# A nanobody against a phage terminase small subunit

The nanobody covers a highly charged, mostly helical surface of the P27 family phage terminase small subunit from an Actinomycetota bacterium. One helix presents a row of acidic side chains among small hydrophobic ones, with an arginine near each end. Beside it lies a basic patch at the start of another helix.

Target sequence: MTESTNPKPPAGLSKRAQALWSATVSTVSLAAAELELLRHACVALDRCDEAAEVLARDGVVVTDRYGSPKQHPAADVEARNKALFARLVAQLGIEAPSSPKRVRRPASGPLAVDVPPRPAGVTAEPRERIRLA

Starting nanobody: QVQLQESGGGLVQPGGSLRLSCSASGSTVSDLGMGWYRQALGKQRELVANIFRTGRTLYIDSVKGRFTISRDNAKNMVYLQMNSLKPEDTAVYFCNAREFPITGFGPTGDYWGQGTQVTVSS

Co-folded model of the target and the binder:
């Protein structure tokens, strides 16, 4: 199905998230509530990617104020948004943009998500906190 | 291959301002995670500011409110506006670009400029 009036992607999405939006709305007709779920999925994808970028830079383990190792806060952001993304995609019955067109499935088939590898470097001493905007 | 070149460093008095520029070639800056890092003498390189592919920004606490990262997609440039400079901001500043695939997850490339010296002296 091709529509010149397909809903436009929300502002503030990455090119990757815009591609997911556009592919979905061009192949599946979504009600308003479903468009809101798609918006949240696109945002979750971007938050996951942003968290992955932070983790690639900093590593998944940092040192707390007492010198003890702890999980980087961005790891929780990534995990929650991967889970949210998978749940929303399942609720919408869609897959990643490379999936077959016009497939609406009952809550199943979650999207596979990889954690990016940490670049060379180790969790050293904490310096300043990094806040995700 | 993405290539980065910094400019705009120099000597400035405390309280002064500088604007660092990073030109990119080989890719569009809006497709990259772009950031500024700094390395003071005898210290490890540290993140200063990042601008995500979404346009959202991130700063370390010591520069928040004084530094602003931005990008100009038409010129394929990323900037770091540094205001209210302090002697502790003295460092070599590096531009960084992190490449990501259109589909899939995880970075596929990591590129660095040569660095530009910023010296804040009374």
């Amino acid at each position: 199905m091709t529509e010149s009036t397909n809903p436009k992607p929300p502002a503030g999405l990455s090119k990757r998230a815009q591609a997911l939006w556009s592919a979905t709305v061009s192949t599946v007709s979504l009600a308003a509530a479903e468009l809101e779920l798609l918006r949240h999925a696109c945002v979750a994808l971007d938050r996951c990617d942003e968290a992955a970028e932070v983790l690639a830079r900093d590593g998944v383990v940092v040192t707390d104020r007492y010198g003890s190792p702890k999980q980087h806060p961005a790891a929780d952001v990534e995990a929650r948004n991967k889970a949210l993304f998978a749940r929303l995609v399942a609720q919408l019955g869609i897959e990643a943009p490379s999936s077959p067109k016009r497939v609406r499935r009952p809550a199943s088939g979650p999207l596979a998500v990889d954690v990016p590898p940490r670049p060379a470097g180790v969790t050293a001493e904490p310096r300043e906190r990094i806040r995700l905007a | 291959q993405v290539q980065l070149q910094e400019s705009g460093g120099g000597l400035v008095q405390p309280g002064g301002s500088l604007r660092l520029s990073c030109s990119a070639s080989g890719s569009t800056v809006s497709d990259l995670g772009m950031g500024w890092y700094r390395q003071a003498l005898g210290k490890q390189r540290e993140l200063v500011a990042n601008i995500f592919r979404t346009g959202r920004t991130l700063y370390i606490d010591s520069v928040k409110g004084r530094f602003t990262i931005s990008r100009d997609n038409a010129k394929n440039m990323v900037y770091l506006q540094m205001n209210s400079l302090k002697p502790e901001d003295t460092a070599v500043y590096f531009c960084n670009a992190r490449e990501f695939p259109i589909t899939g997850f995880g970075p596929t490339g990591d590129y660095w400029g040569q660095g530009t010296q910023v010296t804040v002296s009374s």

Numbering is sequential along each chain, not by antibody convention. Initially, CDR2 lies across the target's Asp46, Asp49, Glu50 and Glu53, CDR1 meets its Lys15, CDR3 reaches its Arg16, Leu45 and Ala56, and the framework rests against its Arg57. Every structure and every effect on binding described here is predicted by computation, not measured. Each round mutates the best design so far, called the parent sequence.

## Round 1

Phe52Glu and Leu58Met in CDR2, with Phe105Arg in CDR3, rank far lower than the starting design. The variant cannot be placed reliably. In the parent, Phe52 covers the target's Glu50, Glu53 and Val54, and Phe105 touches its Leu45. A carboxylate among glutamates is a plausible problem, though the three mutations cannot be separated.

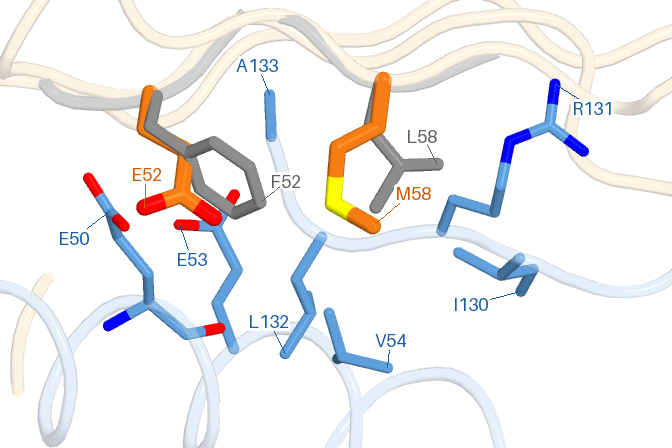
Phe52Glu and Leu58Met, overlaid on the parent's pose near target Glu50, Glu53 and Val54, with old side chains gray, new ones orange and target residues blue. Here and below, any dashes link polar atoms that lie close in one sampled model; a bond that most other predictions lack is treated as absent in the text.

## Round 2

Thr54His and Phe100His are predicted to impair binding severely. The parent's Thr54 fits against target Ser14 and Asp46 and hydrogen-bonds to Glu50, while its Phe100 lies on target Glu53. No dependable complex emerges with the histidines; an imidazole may be too large for the first site or too polar for the second.

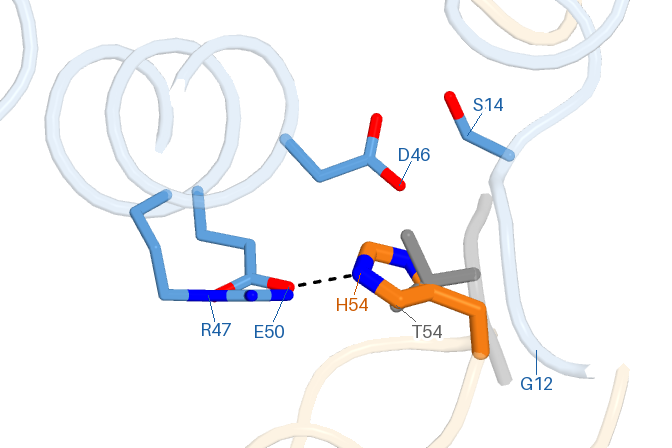
Thr54His beside target Ser14, Asp46, Arg47 and Glu50.

## Round 3

With Ser30Asp in CDR1, the modelled interaction gets stronger. Serine only grazes target Lys15, whereas aspartate forms a salt bridge with it as the binder shifts. This mutation stands alone, so the gain belongs to it, most likely through the new charge pair. Asp30 joins the parent sequence.

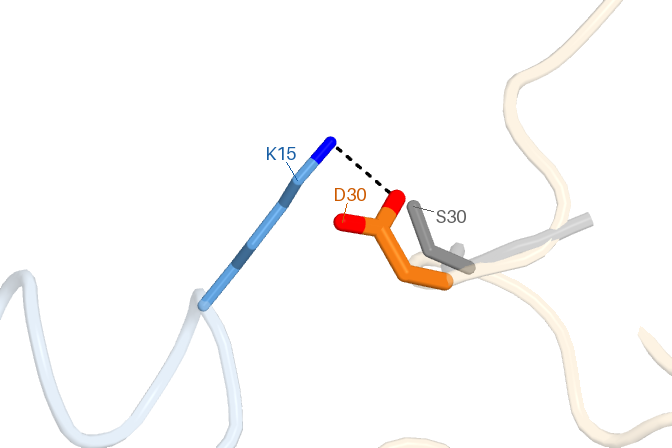
Ser30Asp next to target Lys15.

## Round 4

Asp31Glu, Gly33Asn and Ile102Leu come out far behind in the prediction. In the parent, Asp31 leans on target Lys15, while Gly33 and Ile102 skim target Glu53 and Arg16, respectively. Adding a side chain at the glycine could crowd the helix, but without a trustworthy model of the variant this remains a guess.

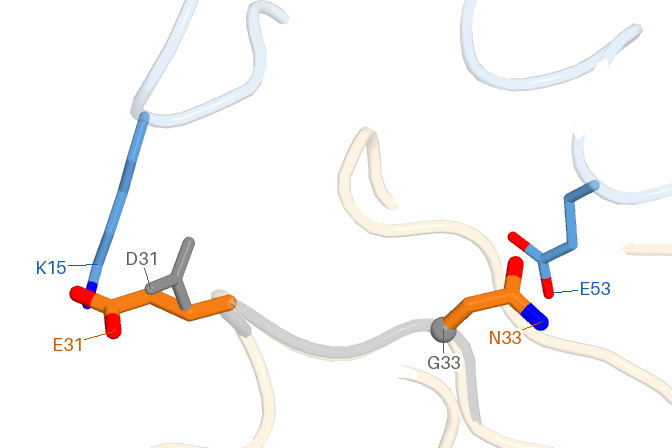
Asp31Glu and Gly33Asn, overlaid on the parent's pose with target Lys15 and Glu53.

## Round 5

Thr54Ser and Ile102Val are expected to help, and both are kept. Each removes one carbon. Ser54 retains the hydrogen bond to target Glu50 and the contact with Asp46 but lets go of Ser14, and Val102 makes no lasting contact. Elsewhere, binder Asp30 settles against target Lys15, and binder Phe105 against target Leu45 and Asp49. The smaller side chains may let the loops seat more closely.

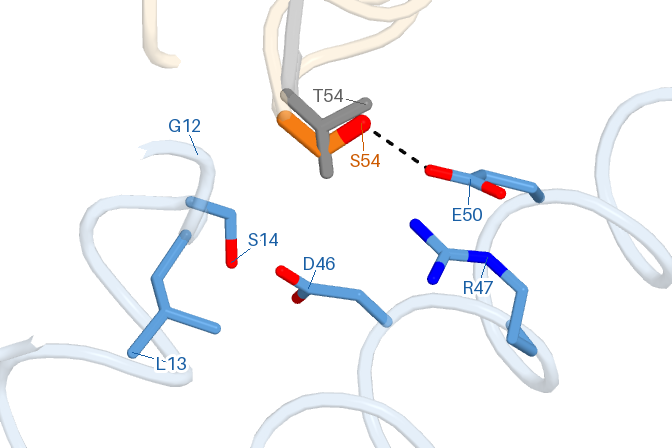
Thr54Ser among target Ser14, Asp46, Arg47 and Glu50.

## Round 6

Met34Val in CDR1 and Arg98Leu in CDR3 rank higher, giving a new parent sequence. Arg98 has a salt bridge to target Glu53; Leu98 gives that up and lies along target Arg57, while Val34 lightly touches both target residues. The binder shifts, and its Gly33 backbone, Tyr37 and Asn50 all gain hydrogen bonds to that arginine. Binder Arg53 also moves away from the like charge of target Arg16, though binder Phe105 leaves target Leu45. Enclosing the target's Arg57 seems to be worth more than the lost salt bridge.

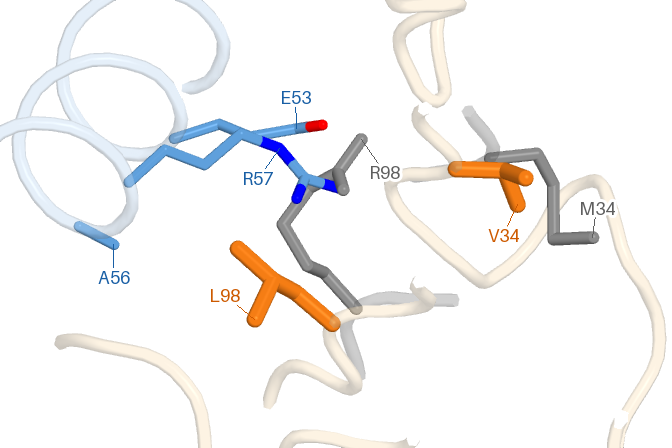
Arg98Leu and Met34Val with target Glu53, Ala56 and Arg57.

## Round 7

Ser54Pro makes the modelled interaction much weaker. Proline contacts target Ser14, Asp46 and Glu50 in a shifted pose, but has no hydroxyl to donate a hydrogen bond to the glutamate. That loss, perhaps along with the ring's constraint on the CDR2 backbone, probably outweighs the extra packing.

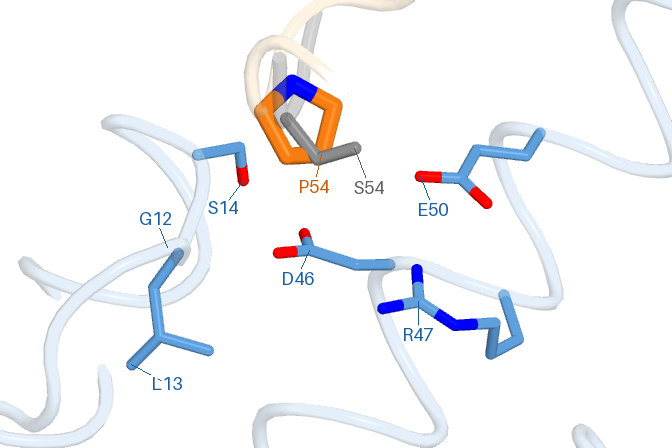
Ser54Pro against target Ser14, Asp46 and Glu50.

## Round 8

Val102Tyr leaves predicted binding about the same, so the parent sequence keeps valine. Although the binder moves, either side chain only brushes target Arg16. This CDR3 position apparently has room for a large ring but little use for it.

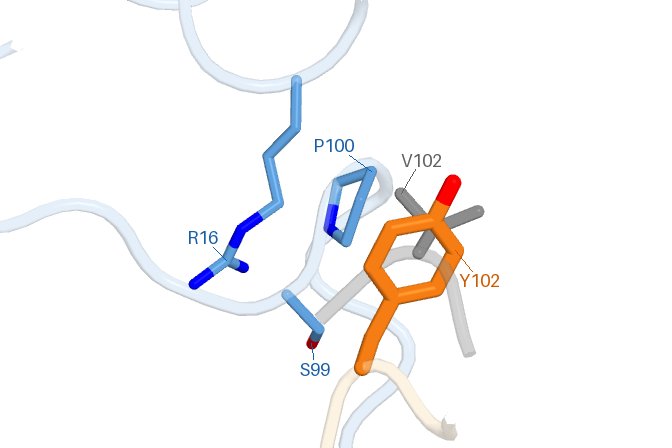
Val102Tyr near target Arg16, Ser99 and Pro100, with the parent overlaid on the new pose.

## Round 9

Gly35Leu with Leu98Phe is expected to hurt badly. Both larger side chains reach target Arg57, and the phenylalanine also reaches its Ala56. However, the binder is displaced, and its Gly33, Tyr37 and Asn50 lose their hydrogen bonds to the arginine. The added bulk seems to take up space the guanidinium group needs.

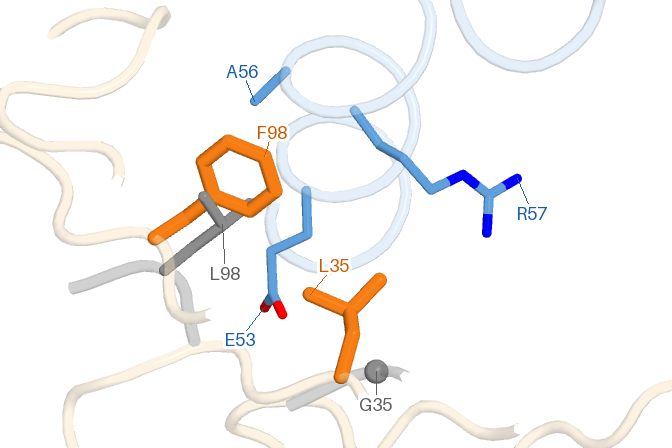
Leu98Phe and Gly35Leu beside target Glu53, Ala56 and Arg57.

## Round 10

Asn50Ile, Val102Ala and Gly106Arg come out ahead in the prediction, and all are carried forward. Ile50 gives up asparagine's hydrogen bonds to target Glu53 and Arg57 but still presses against the arginine, whose aliphatic stem may suit a nonpolar neighbor. In the adjusted pose, Ala102 makes a backbone hydrogen bond to target Arg16, and framework Leu47 leaves target Arg57. Binder Arg106 finds no stable partner. The contacts do not settle which mutation is responsible.

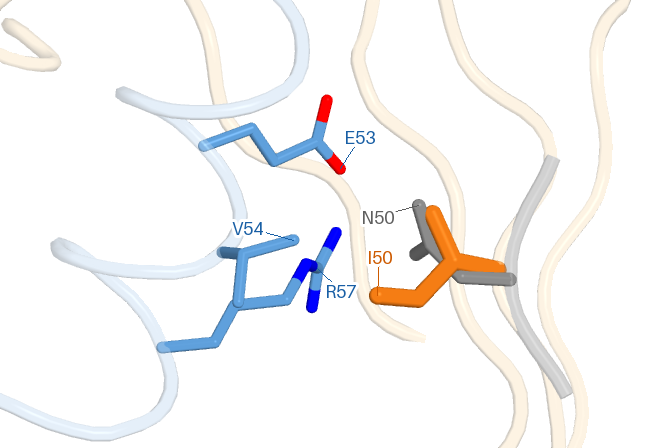
Asn50Ile with target Glu53, Val54 and Arg57.

## Round 11

The variant with Thr28Pro, Leu98Ser and Phe100Leu ranks far lower. Position 28 stays at the fringe of target Lys15. Ser98 trades packing against target Arg57 for a hydrogen bond to Glu53, and Leu100 sits on target Asp49 where phenylalanine covers Glu53. The repositioned CDR3 gains backbone hydrogen bonds to target Arg16 and a contact with Leu45, but these apparently cannot replace the central hydrophobic contacts.

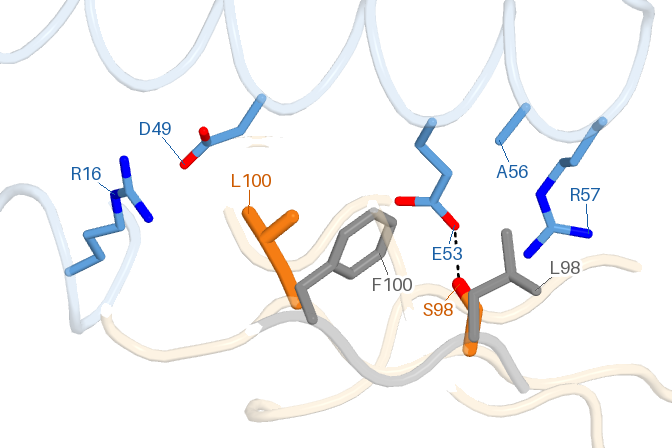
Leu98Ser and Phe100Leu near target Asp49, Glu53 and Arg57.

## Round 12

Gly33Ser and Leu98Val are predicted to impair binding greatly. Ser33 hydrogen-bonds to target Glu53 in place of glycine's backbone bond to Arg57, and the shorter Val98 scarcely reaches either. As the pose changes, binder Pro107 comes off target Ala56. Here too, a new bond to the glutamate looks like poor compensation for a looser hold on the arginine.

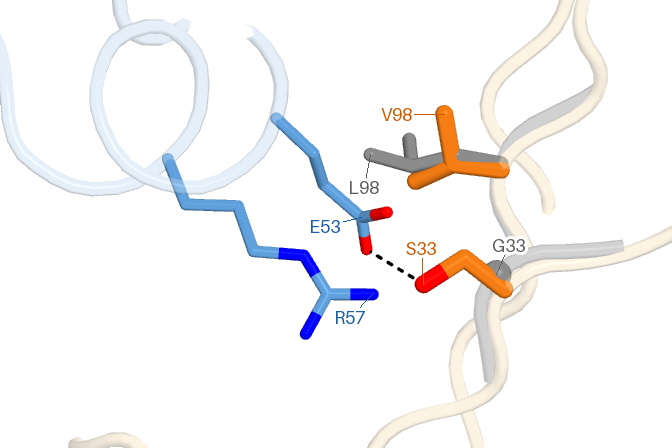
Gly33Ser and Leu98Val with target Glu53 and Arg57, the parent overlaid on the new pose.

## Round 13

With Leu98Arg and Phe105Ile, the modelled interaction gets far weaker. The restored Arg98 now puts its positive charge beside target Arg57, without its earlier salt bridge. Ile105 keeps contact with target Asp49 and Ala52 but misses Lys82, which the ring reaches. Repulsion and lost packing could both contribute, despite a new salt bridge from binder Arg53 to target Asp49.

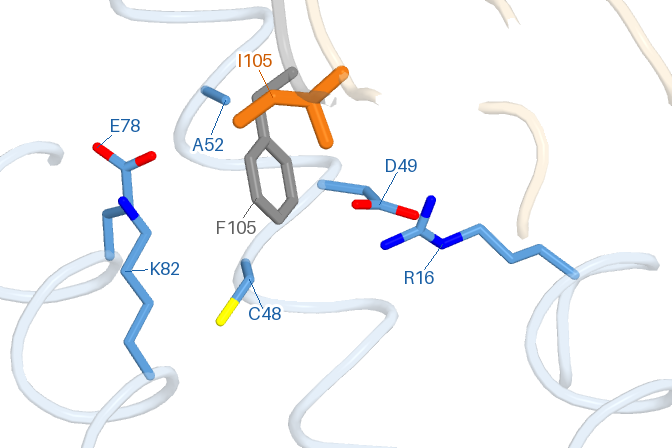
Phe105Ile among target Asp49, Ala52 and Lys82.

## Round 14

Phe52Tyr and Pro107Tyr rank lower than the parent sequence. The binder shifts, yet Tyr52 still covers target Glu50, Glu53 and Val54, and Tyr107 still meets target Ala56. The contacts offer no clear explanation for the decline.

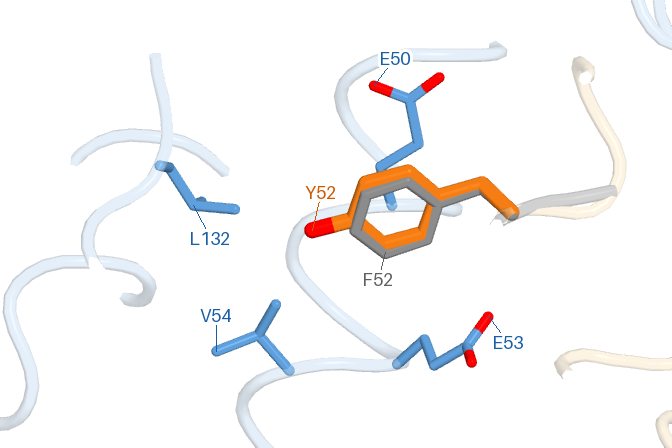
Phe52Tyr over target Glu50, Glu53 and Val54, with the parent overlaid on the new pose.

## Round 15

Asp30Gln, Val34Tyr and Phe52Arg fall far behind in the prediction. No credible binding mode is found. The mutations remove a charge that pairs with target Lys15, add bulk near its Glu53 and Arg57, and take away the ring lying across the acidic helix. Any of these could matter.

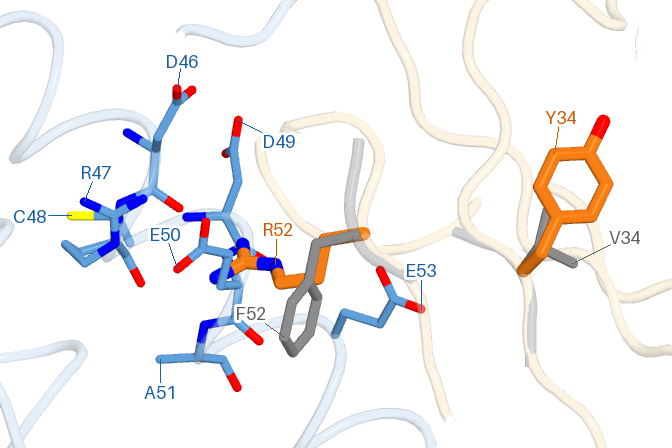
Phe52Arg and Val34Tyr, overlaid on the parent's pose near target Asp49, Glu50 and Glu53.

## Round 16

Arg53Glu, Phe100Glu and Gly104Pro are expected to hurt considerably. The parent's Arg53 lies near target Arg16, so reversing its charge might seem attractive, but it also rests on target Asp49. Glu100 would likewise face an acid, target Glu53, and proline would restrict CDR3. The variant's placement is too uncertain to test these explanations.

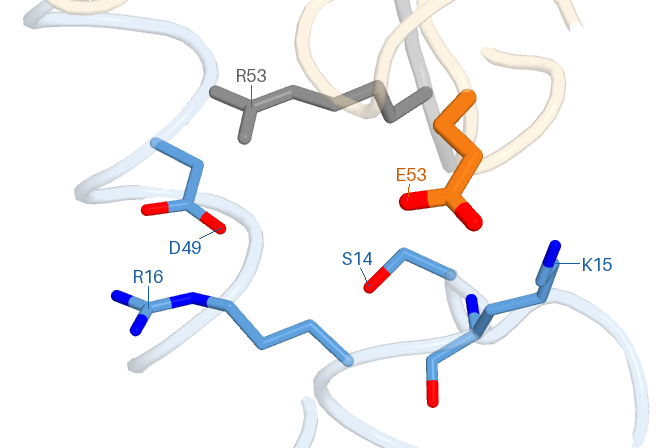
Arg53Glu, overlaid on the parent's pose near target Lys15, Arg16 and Asp49.

## The resulting design

The best design is the one from round 10, which ranks far higher than the start. It carries Ser30Asp, Met34Val, Asn50Ile, Thr54Ser, Arg98Leu, Ile102Ala and Gly106Arg, and its interface is predicted with confidence.

Final nanobody: QVQLQESGGGLVQPGGSLRLSCSASGSTVDDLGVGWYRQALGKQRELVAIIFRSGRTLYIDSVKGRFTISRDNAKNMVYLQMNSLKPEDTAVYFCNALEFPATGFRPTGDYWGQGTQVTVSS

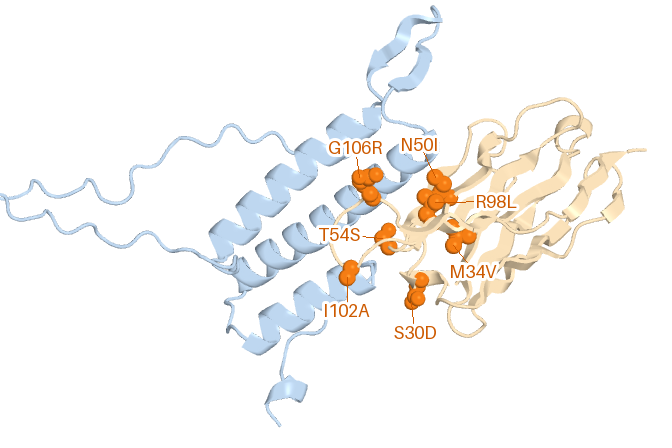
The whole final complex, with the target pale blue, the binder pale orange and side chains that differ from the start as orange spheres.

## What this target wants from a binder

The predictions favor an uncharged pocket around target Arg57. The binder's Ile50 and Leu98 provide aliphatic walls, while its Gly33 backbone, Tyr37 and Asn96 supply hydrogen bonds. Variants with a larger, smaller or positive residue in place of Leu98 all rank far lower, although each carries other mutations. Glycine appears the safer choice at binder positions 33 and 35.

Along the acidic helix, the models favor nonpolar rings: Phe52 over target Glu50, Glu53 and Val54, Phe100 on target Glu53, Phe105 against target Asp49, Ala52 and Lys82, and Pro107 on target Ala56. The target's Glu50 also takes a hydrogen bond from the binder's small Ser54 and a salt bridge from its Arg56.

At the basic patch, the favored partners for target Lys15 are the acidic Asp30 and Asp31. Target Arg16 is met by the backbone of Ala102, where no large side chain seems necessary.

The predictions argue against proline at binder position 54 and, less directly because the mutations come in groups, against acids facing the acidic helix, replacing the interface phenylalanines, and crowding target Arg57.